Student: The target is Early growth response protein 1, with the sequence: GPLGSERPYACPVESCDRRFSRSDELTRHIRIHTGQKPFQCRICMRNFSRSDHLTTHIRTHTGEKPFACDICGRKFARSDERKRHTKIHLRQKD

The starting minibinder is: PPEGMTEEERKIAITNELVREQDKAMSEIIKVGEEKGLSSSQVWKLIKAVNAVFSRLLEAVNQ

Backbone model:
């Protein structure tokens, strides 16, 4: 129209009547229809729609020690801790 | 920085970038669809095709 629509971006899903003023609002809304969860916890394989939710969720594993040293079997909560620990075997002598 | 922590942070960062690029591609499809008068069905088909591509890329990041 001459002034354009206030909300020109209609949801393309047939059963949805939602309209938005900006295309980025519509793209975010489309995720409701797709159910996309691109952020995966590598410890429990649970999927999340947002990176901040994944980050907060990973902290619930703090008491778990999924990373084992290949040399002595000692387990660590974080992979960086295991890697740093594994290096002691290169310098440790009787 | 420790390798495992850096790898996890990198995967999250790459995933965020892919999600951002996916949003850009969808926004472009939506804008072109409006400009060219595409039907909702046509726009939705294009969006599904783009999302299929990005789903494969996101899967590769998590391997």
């Amino acid at each position: 129209g001459p002034l354009g629509s206030e909300r020109p971006y209609a949801c393309p899903v047939e059963s949805c009547d939602r309209r938005f003023s900006r295309s980025d609002e519509l793209t975010r809304h489309i995720r409701i229809h797709t159910g996309q969860k691109p952020f995966q916890c590598r410890i429990c394989m649970r999927n999340f729609s947002r990176s901040d939710h994944l980050t907060t969720h990973i902290r619930t594993h703090t008491g778990e020690k999924p990373f084992a040293c290949d040399i002595c079997g000692r387990k660590f909560a974080r992979s960086d801790e295991r890697k740093r620990h594994t290096k002691i075997h290169l310098r440790q002598k009787d | 920085p420790p390798e495992g922590m850096t790898e996890e942070e990198r995967k999250i960062a790459i995933t965020n970038e892919l999600v951002r690029e996916q949003d850009k591609a969808m926004s472009e499809i939506i804008k072109v669809g409006e400009e060219k008068g595409l039907s909702s069905s046509q726009v939705w088909k294009l969006i599904k095709a783009v999302n299929a591509v990005f789903s494969r890329l996101l899967e590769a990041v998590n391997q």

Tutor: Every structure here is a computed model, and every binding outcome is a prediction rather than a measurement.

Student: Would E8Q/E34V be expected to mature affinity?

Tutor: Yes, predicted affinity improves, and both changes carry forward. In the binder's first helix, Glu8 only rests against target Arg42, whereas Gln8 also hydrogen-bonds to its backbone and reaches target Ile58. Glu34 grazes target Pro8, while Val34 packs against target Tyr9. Either change could be responsible.

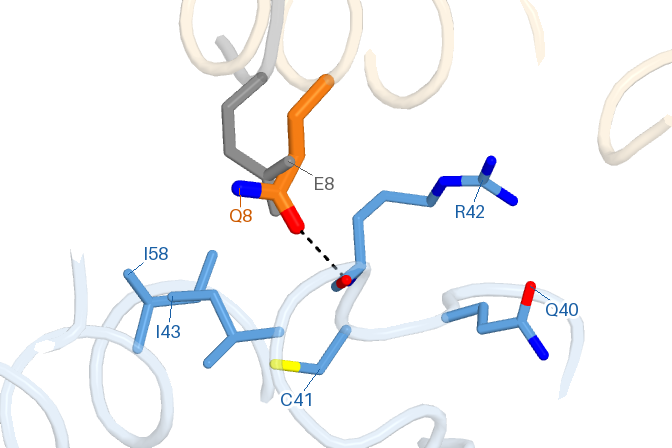
E8Q is shown with the old side chain gray, the new one orange, and target residues, including Arg42 and Ile58, blue. Each close-up shows one of several predicted models, with close polar atoms joined by dashes; only those that persist from model to model count as bonds in the text.

Student: Is predicted binding lost with M26F?

Tutor: No, it's preserved in the model, but without a gain Met26 stays. This first-helix methionine touches target Thr27, and phenylalanine adds target Ile30. Contacts with target Ser23 disappear, which may offset that.

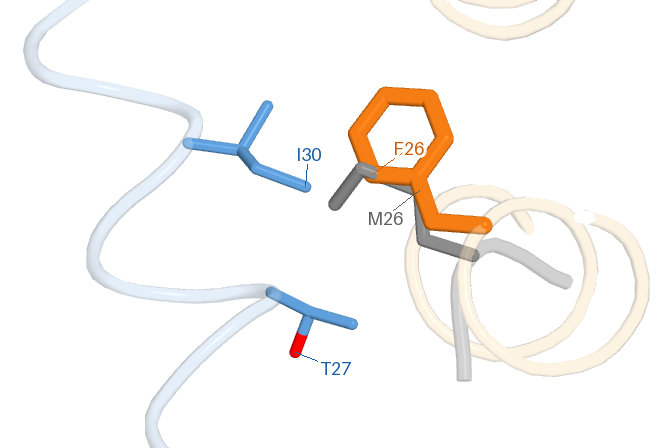
M26F is shown beside target Thr27 and Ile30.

Student: Does modeled binding rise after Q8L/I30H?

Tutor: No, it's predicted to stay flat, so neither is kept. Leu8 gives up glutamine's contacts. In the first helix, His30 packs against target Tyr9 and Leu26 as isoleucine does, and adds a hydrogen bond to the backbone of target Ala10. Gains and losses may cancel, though the pose also shifts.

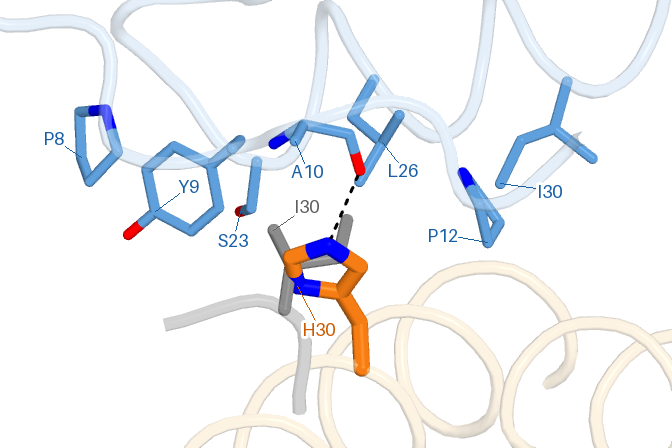
I30H is shown near target Tyr9, Ala10 and Leu26.

Student: Does K11R/V34N undermine the best design so far?

Tutor: No, it keeps pace in the predictions, but isn't adopted. In the first helix, Arg11 leans on target Arg42 yet, like lysine, puts one positive charge beside another. Asn34 only brushes target Tyr9, suggesting that valine's packing there is dispensable.

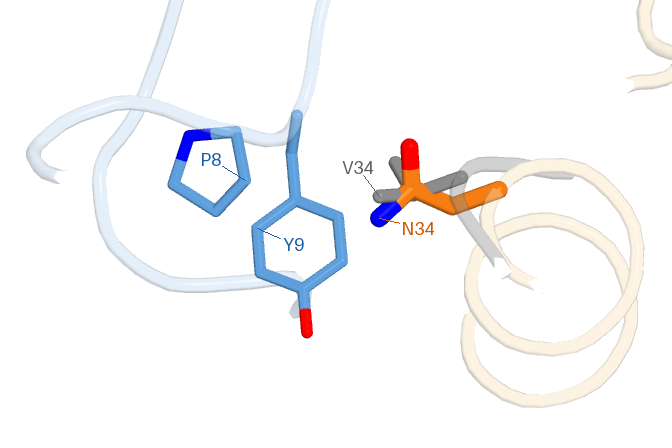
V34N is shown with target Pro8 and Tyr9.

Student: Is the V19L/L58M variant a better predicted binder than the best design so far?

Tutor: No, it's computed to be a poorer binder, and is dropped. First-helix Leu19 keeps valine's contacts with target Pro38 and Phe39, and second-helix Met58 keeps leucine's with Pro38. The contacts don't explain the decline.

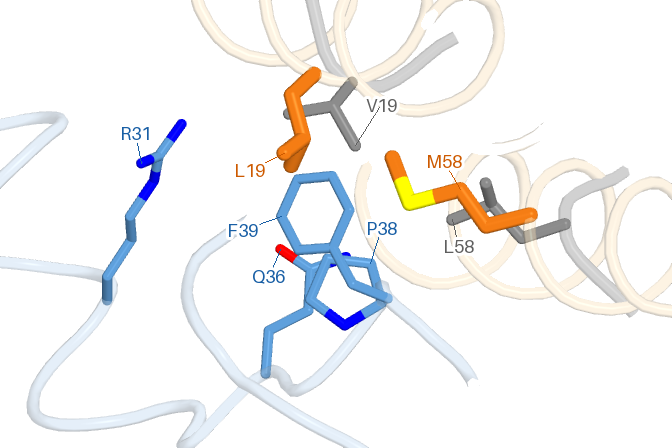
V19L/L58M is shown around target Pro38 and Phe39.

Student: Does T15I/W44L weaken or strengthen the modeled association?

Tutor: It weakens it greatly in the model. First-helix Ile15 touches target Pro38 and Phe39, as threonine does. In the second helix, Trp44 spans target Pro12, Val13 and Ile30, while Leu44 reaches only Pro12. Losing the broad ring is a plausible cause, though it isn't tested alone. Neither change stays.

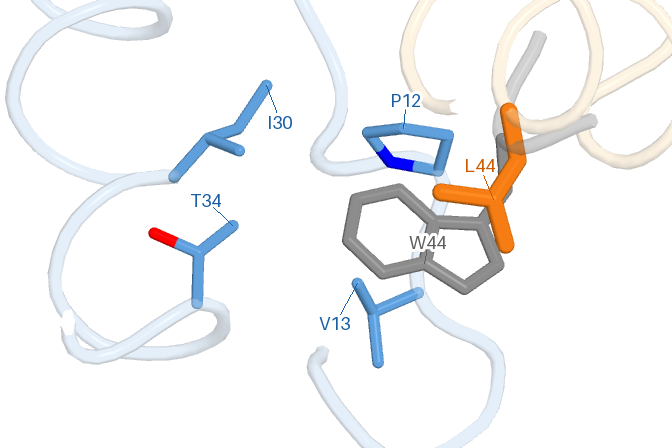
W44L is shown with target Pro12, Val13, Ile30 and Thr34.

Student: Would T15W count as an affinity-maturing change in the model?

Tutor: No, it sharply erodes predicted affinity, so Thr15 remains. Tryptophan leaves target Pro38 and Phe39 for Gln40 and Asn47, the binder shifts, and its Ile12 loses target Leu54. The ring is probably too bulky for threonine's place.

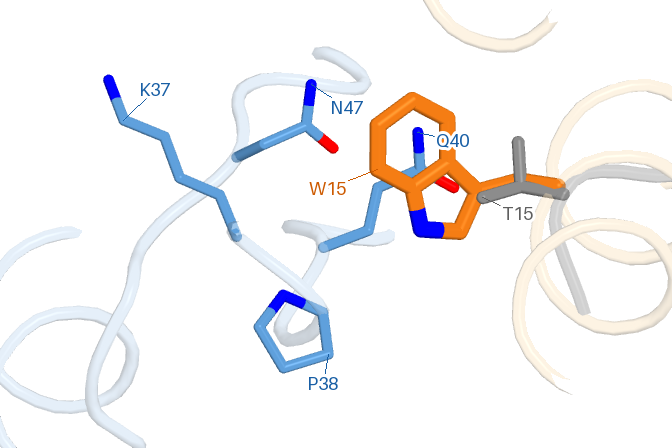
T15W is shown near target Pro38, Gln40 and Asn47, with the old binder laid onto the new pose.

Student: Is binding expected to be lost with Q22L/D23L?

Tutor: Yes, predicted binding declines steeply, and the pair is discarded. In the first helix, Gln22 hydrogen-bonds to target Gln36, and Asp23 forms a salt bridge with target Arg31. Leucine side chains can do neither, which may be the reason, but the variant can't be placed reliably.

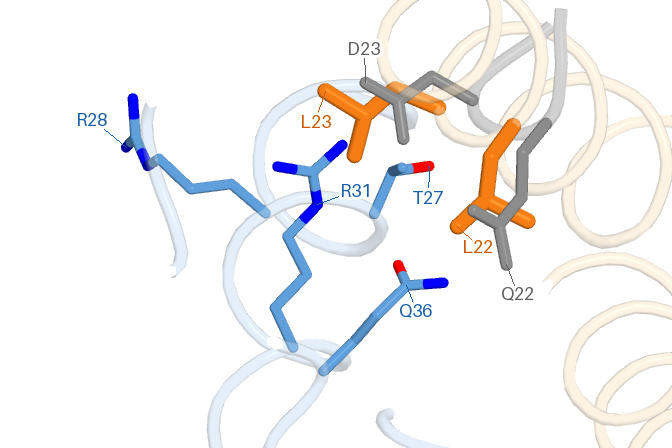
Q22L/D23L is laid onto the earlier design's pose, near target Arg31 and Gln36.

Student: Does computed binding rise after V19S?

Tutor: No, it's predicted to fall a long way, so Val19 stays. Serine trades packing against target Pro38 and Phe39 for a hydrogen bond to target Arg31. That bond apparently can't replace a nonpolar side chain covering those rings.

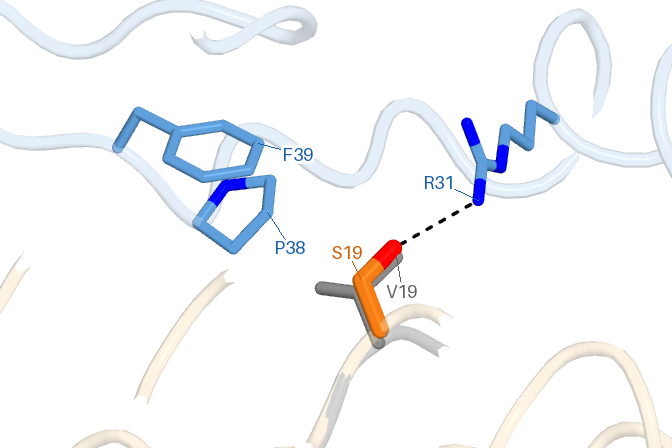
V19S is shown with target Arg31, Pro38 and Phe39.

Student: Does P2L/K11V undermine what the best design so far does well?

Tutor: No, it's predicted to keep pace, and isn't retained. Pro2, in a binder loop, skims target Ser79, and Leu2 finds no lasting partner. Val11 removes the like charge beside target Arg42 but hardly reaches that residue. Neither position seems to contribute much.

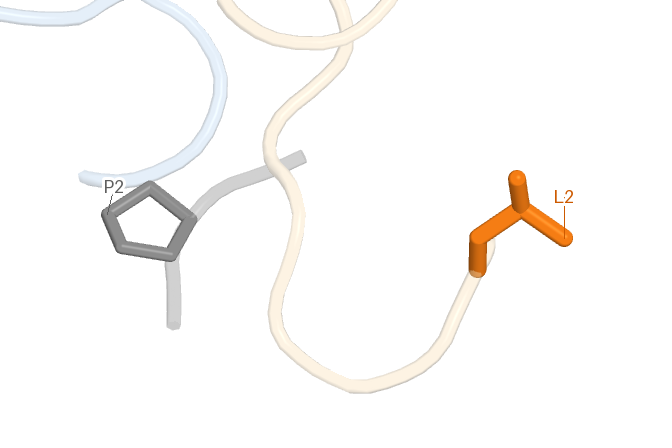
P2L is shown with the old binder laid onto the new pose and no target residue close enough to draw.

Student: Is the L58F version expected to bind better than the best design so far?

Tutor: Yes, it's the better predicted binder, and Phe58 carries forward. It keeps leucine's contact with target Pro38 and extends to target Gln36, so the flat ring may cover this loop more fully. Binder Gln8 also gains a hydrogen bond to the backbone of target Gln40.

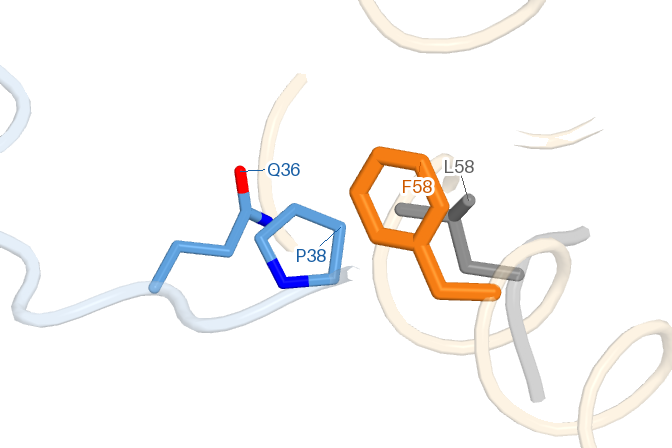
L58F is shown beside target Gln36 and Pro38.

Student: Does N16Y/S40I weaken or strengthen the predicted association?

Tutor: It weakens it severely in the model, so both are rejected. First-helix Asn16 sits against target Phe39, and second-helix Ser40 against target Pro12. The larger replacements might crowd the interface, but no dependable pose emerges to show how.

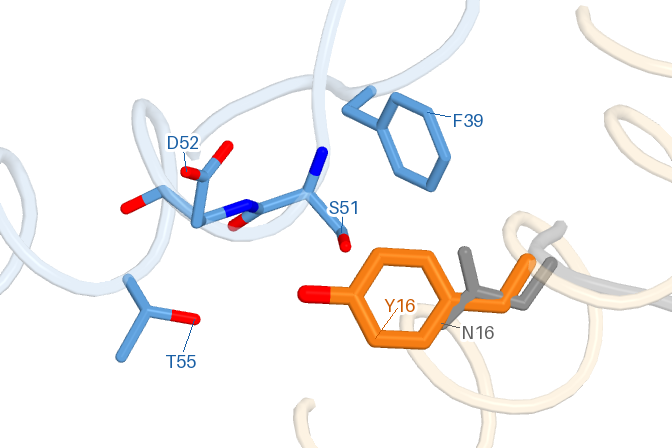
N16Y is laid onto the earlier design's pose, near target Phe39 and Ser51.

Student: Would M26Q be predicted to mature affinity?

Tutor: No, computed affinity erodes, and Met26 stays. Glutamine makes only glancing contact with target Thr27, where methionine packs, and binder Phe58 loses target Gln36. Since phenylalanine is tolerated at position 26, nonpolar character seems to matter there.

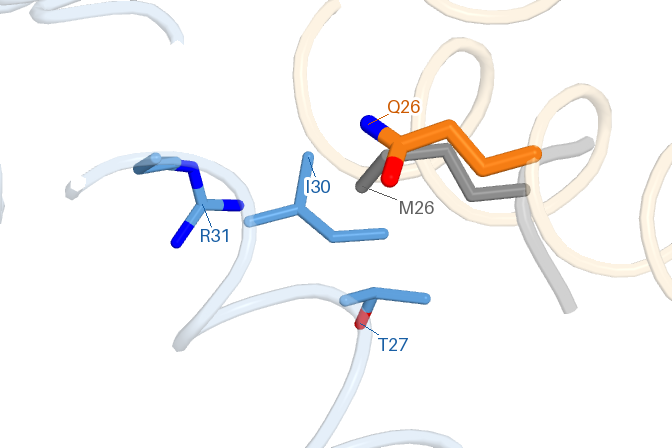
M26Q is shown with target Thr27, Ile30 and Arg31.

Student: Is modeled binding lost with S40T?

Tutor: No, it's predicted to hold level. Serine and threonine both lie against target Pro12, and the extra methyl group brings no evident benefit, so Ser40 remains.

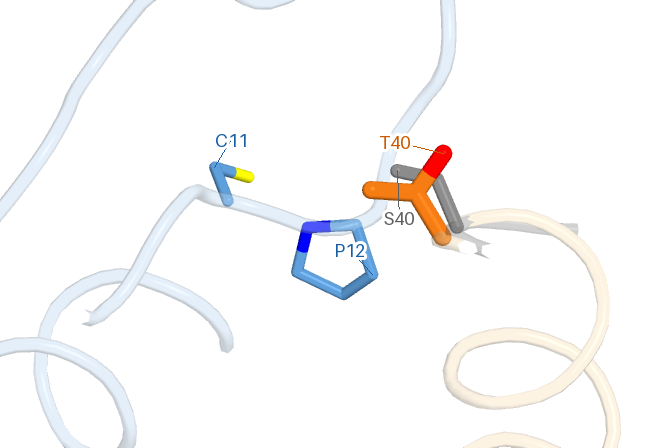
S40T is shown beside target Cys11 and Pro12.

Student: Does predicted binding rise after S27L/N51A?

Tutor: Yes, it rises in the model, and both are kept. In the first helix, Leu27 replaces serine's hydrogen bond to target Ser23 with packing against Ser23 and Thr27. In the second, Ala51 retains asparagine's backbone hydrogen bond to target Gln36 and settles against target Thr34. Closer packing at either site could explain the gain.

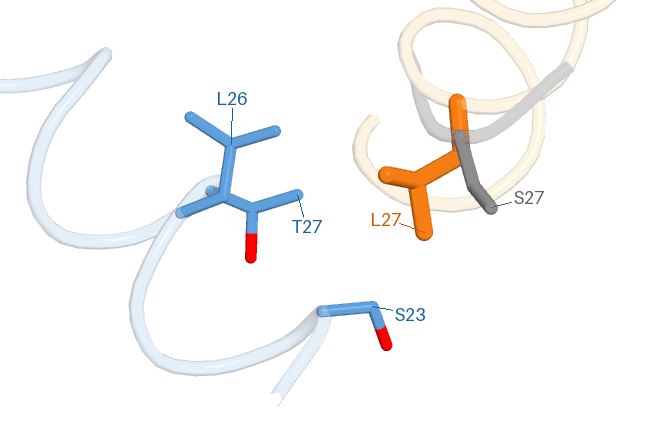
S27L is shown with target Ser23, Leu26 and Thr27.

Student: Does N62E undermine the best design so far?

Tutor: No, its predicted binding keeps pace, and Asn62 stays. At the end of the second helix, both residues touch target Gln40. Glutamate exchanges a hydrogen bond to the backbone of target Pro38 for a salt bridge and a backbone hydrogen bond with target Arg42, apparently an even trade.

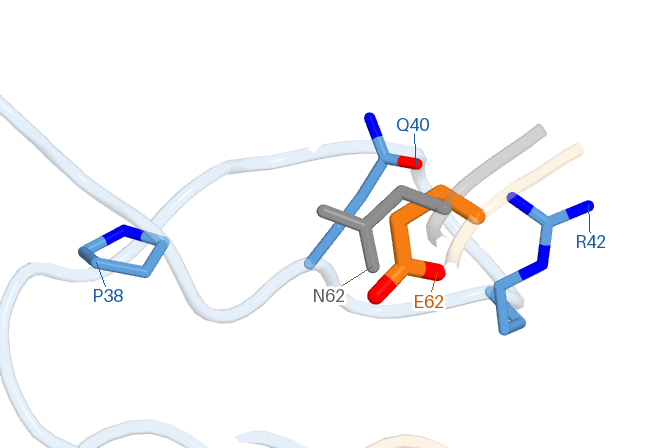
N62E is shown with target Pro38, Gln40 and Arg42.

Student: Which design is best overall?

Tutor: The one carrying E8Q/S27L/E34V/N51A/L58F, which has a confidently modeled interface and is predicted to bind far better than the start: PPEGMTEQERKIAITNELVREQDKAMLEIIKVGVEKGLSSSQVWKLIKAVAAVFSRLFEAVNQ

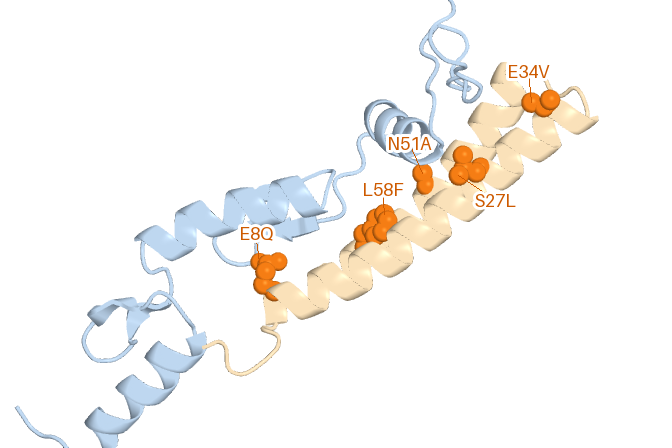
The whole final complex is shown with the target pale blue, the binder pale orange, and side chains that differ from the start as orange spheres.

Student: What does this target want from a binder?

Tutor: The predictions favor compact side chains, binder Thr15 and Val19, against target Pro38 and Phe39, with aromatic Phe58 alongside. They favor keeping the binder's polar Asn16, Gln22 and Asp23 opposite target Ser51, Gln36 and Arg31, and its broad Trp44 across target Val13 and Ile30, although that evidence comes from paired changes. The same caution applies to binder Gln8, Leu27 and Ala51. Binder position 26 does best when nonpolar, while positions 2, 11 and 62 look tolerant.

The models argue against a bulky ring at binder position 15, serine at 19, glutamine at 26, and making 22 and 23 nonpolar together. They also suggest that a new hydrogen bond or salt bridge is no sure gain when it displaces an existing contact.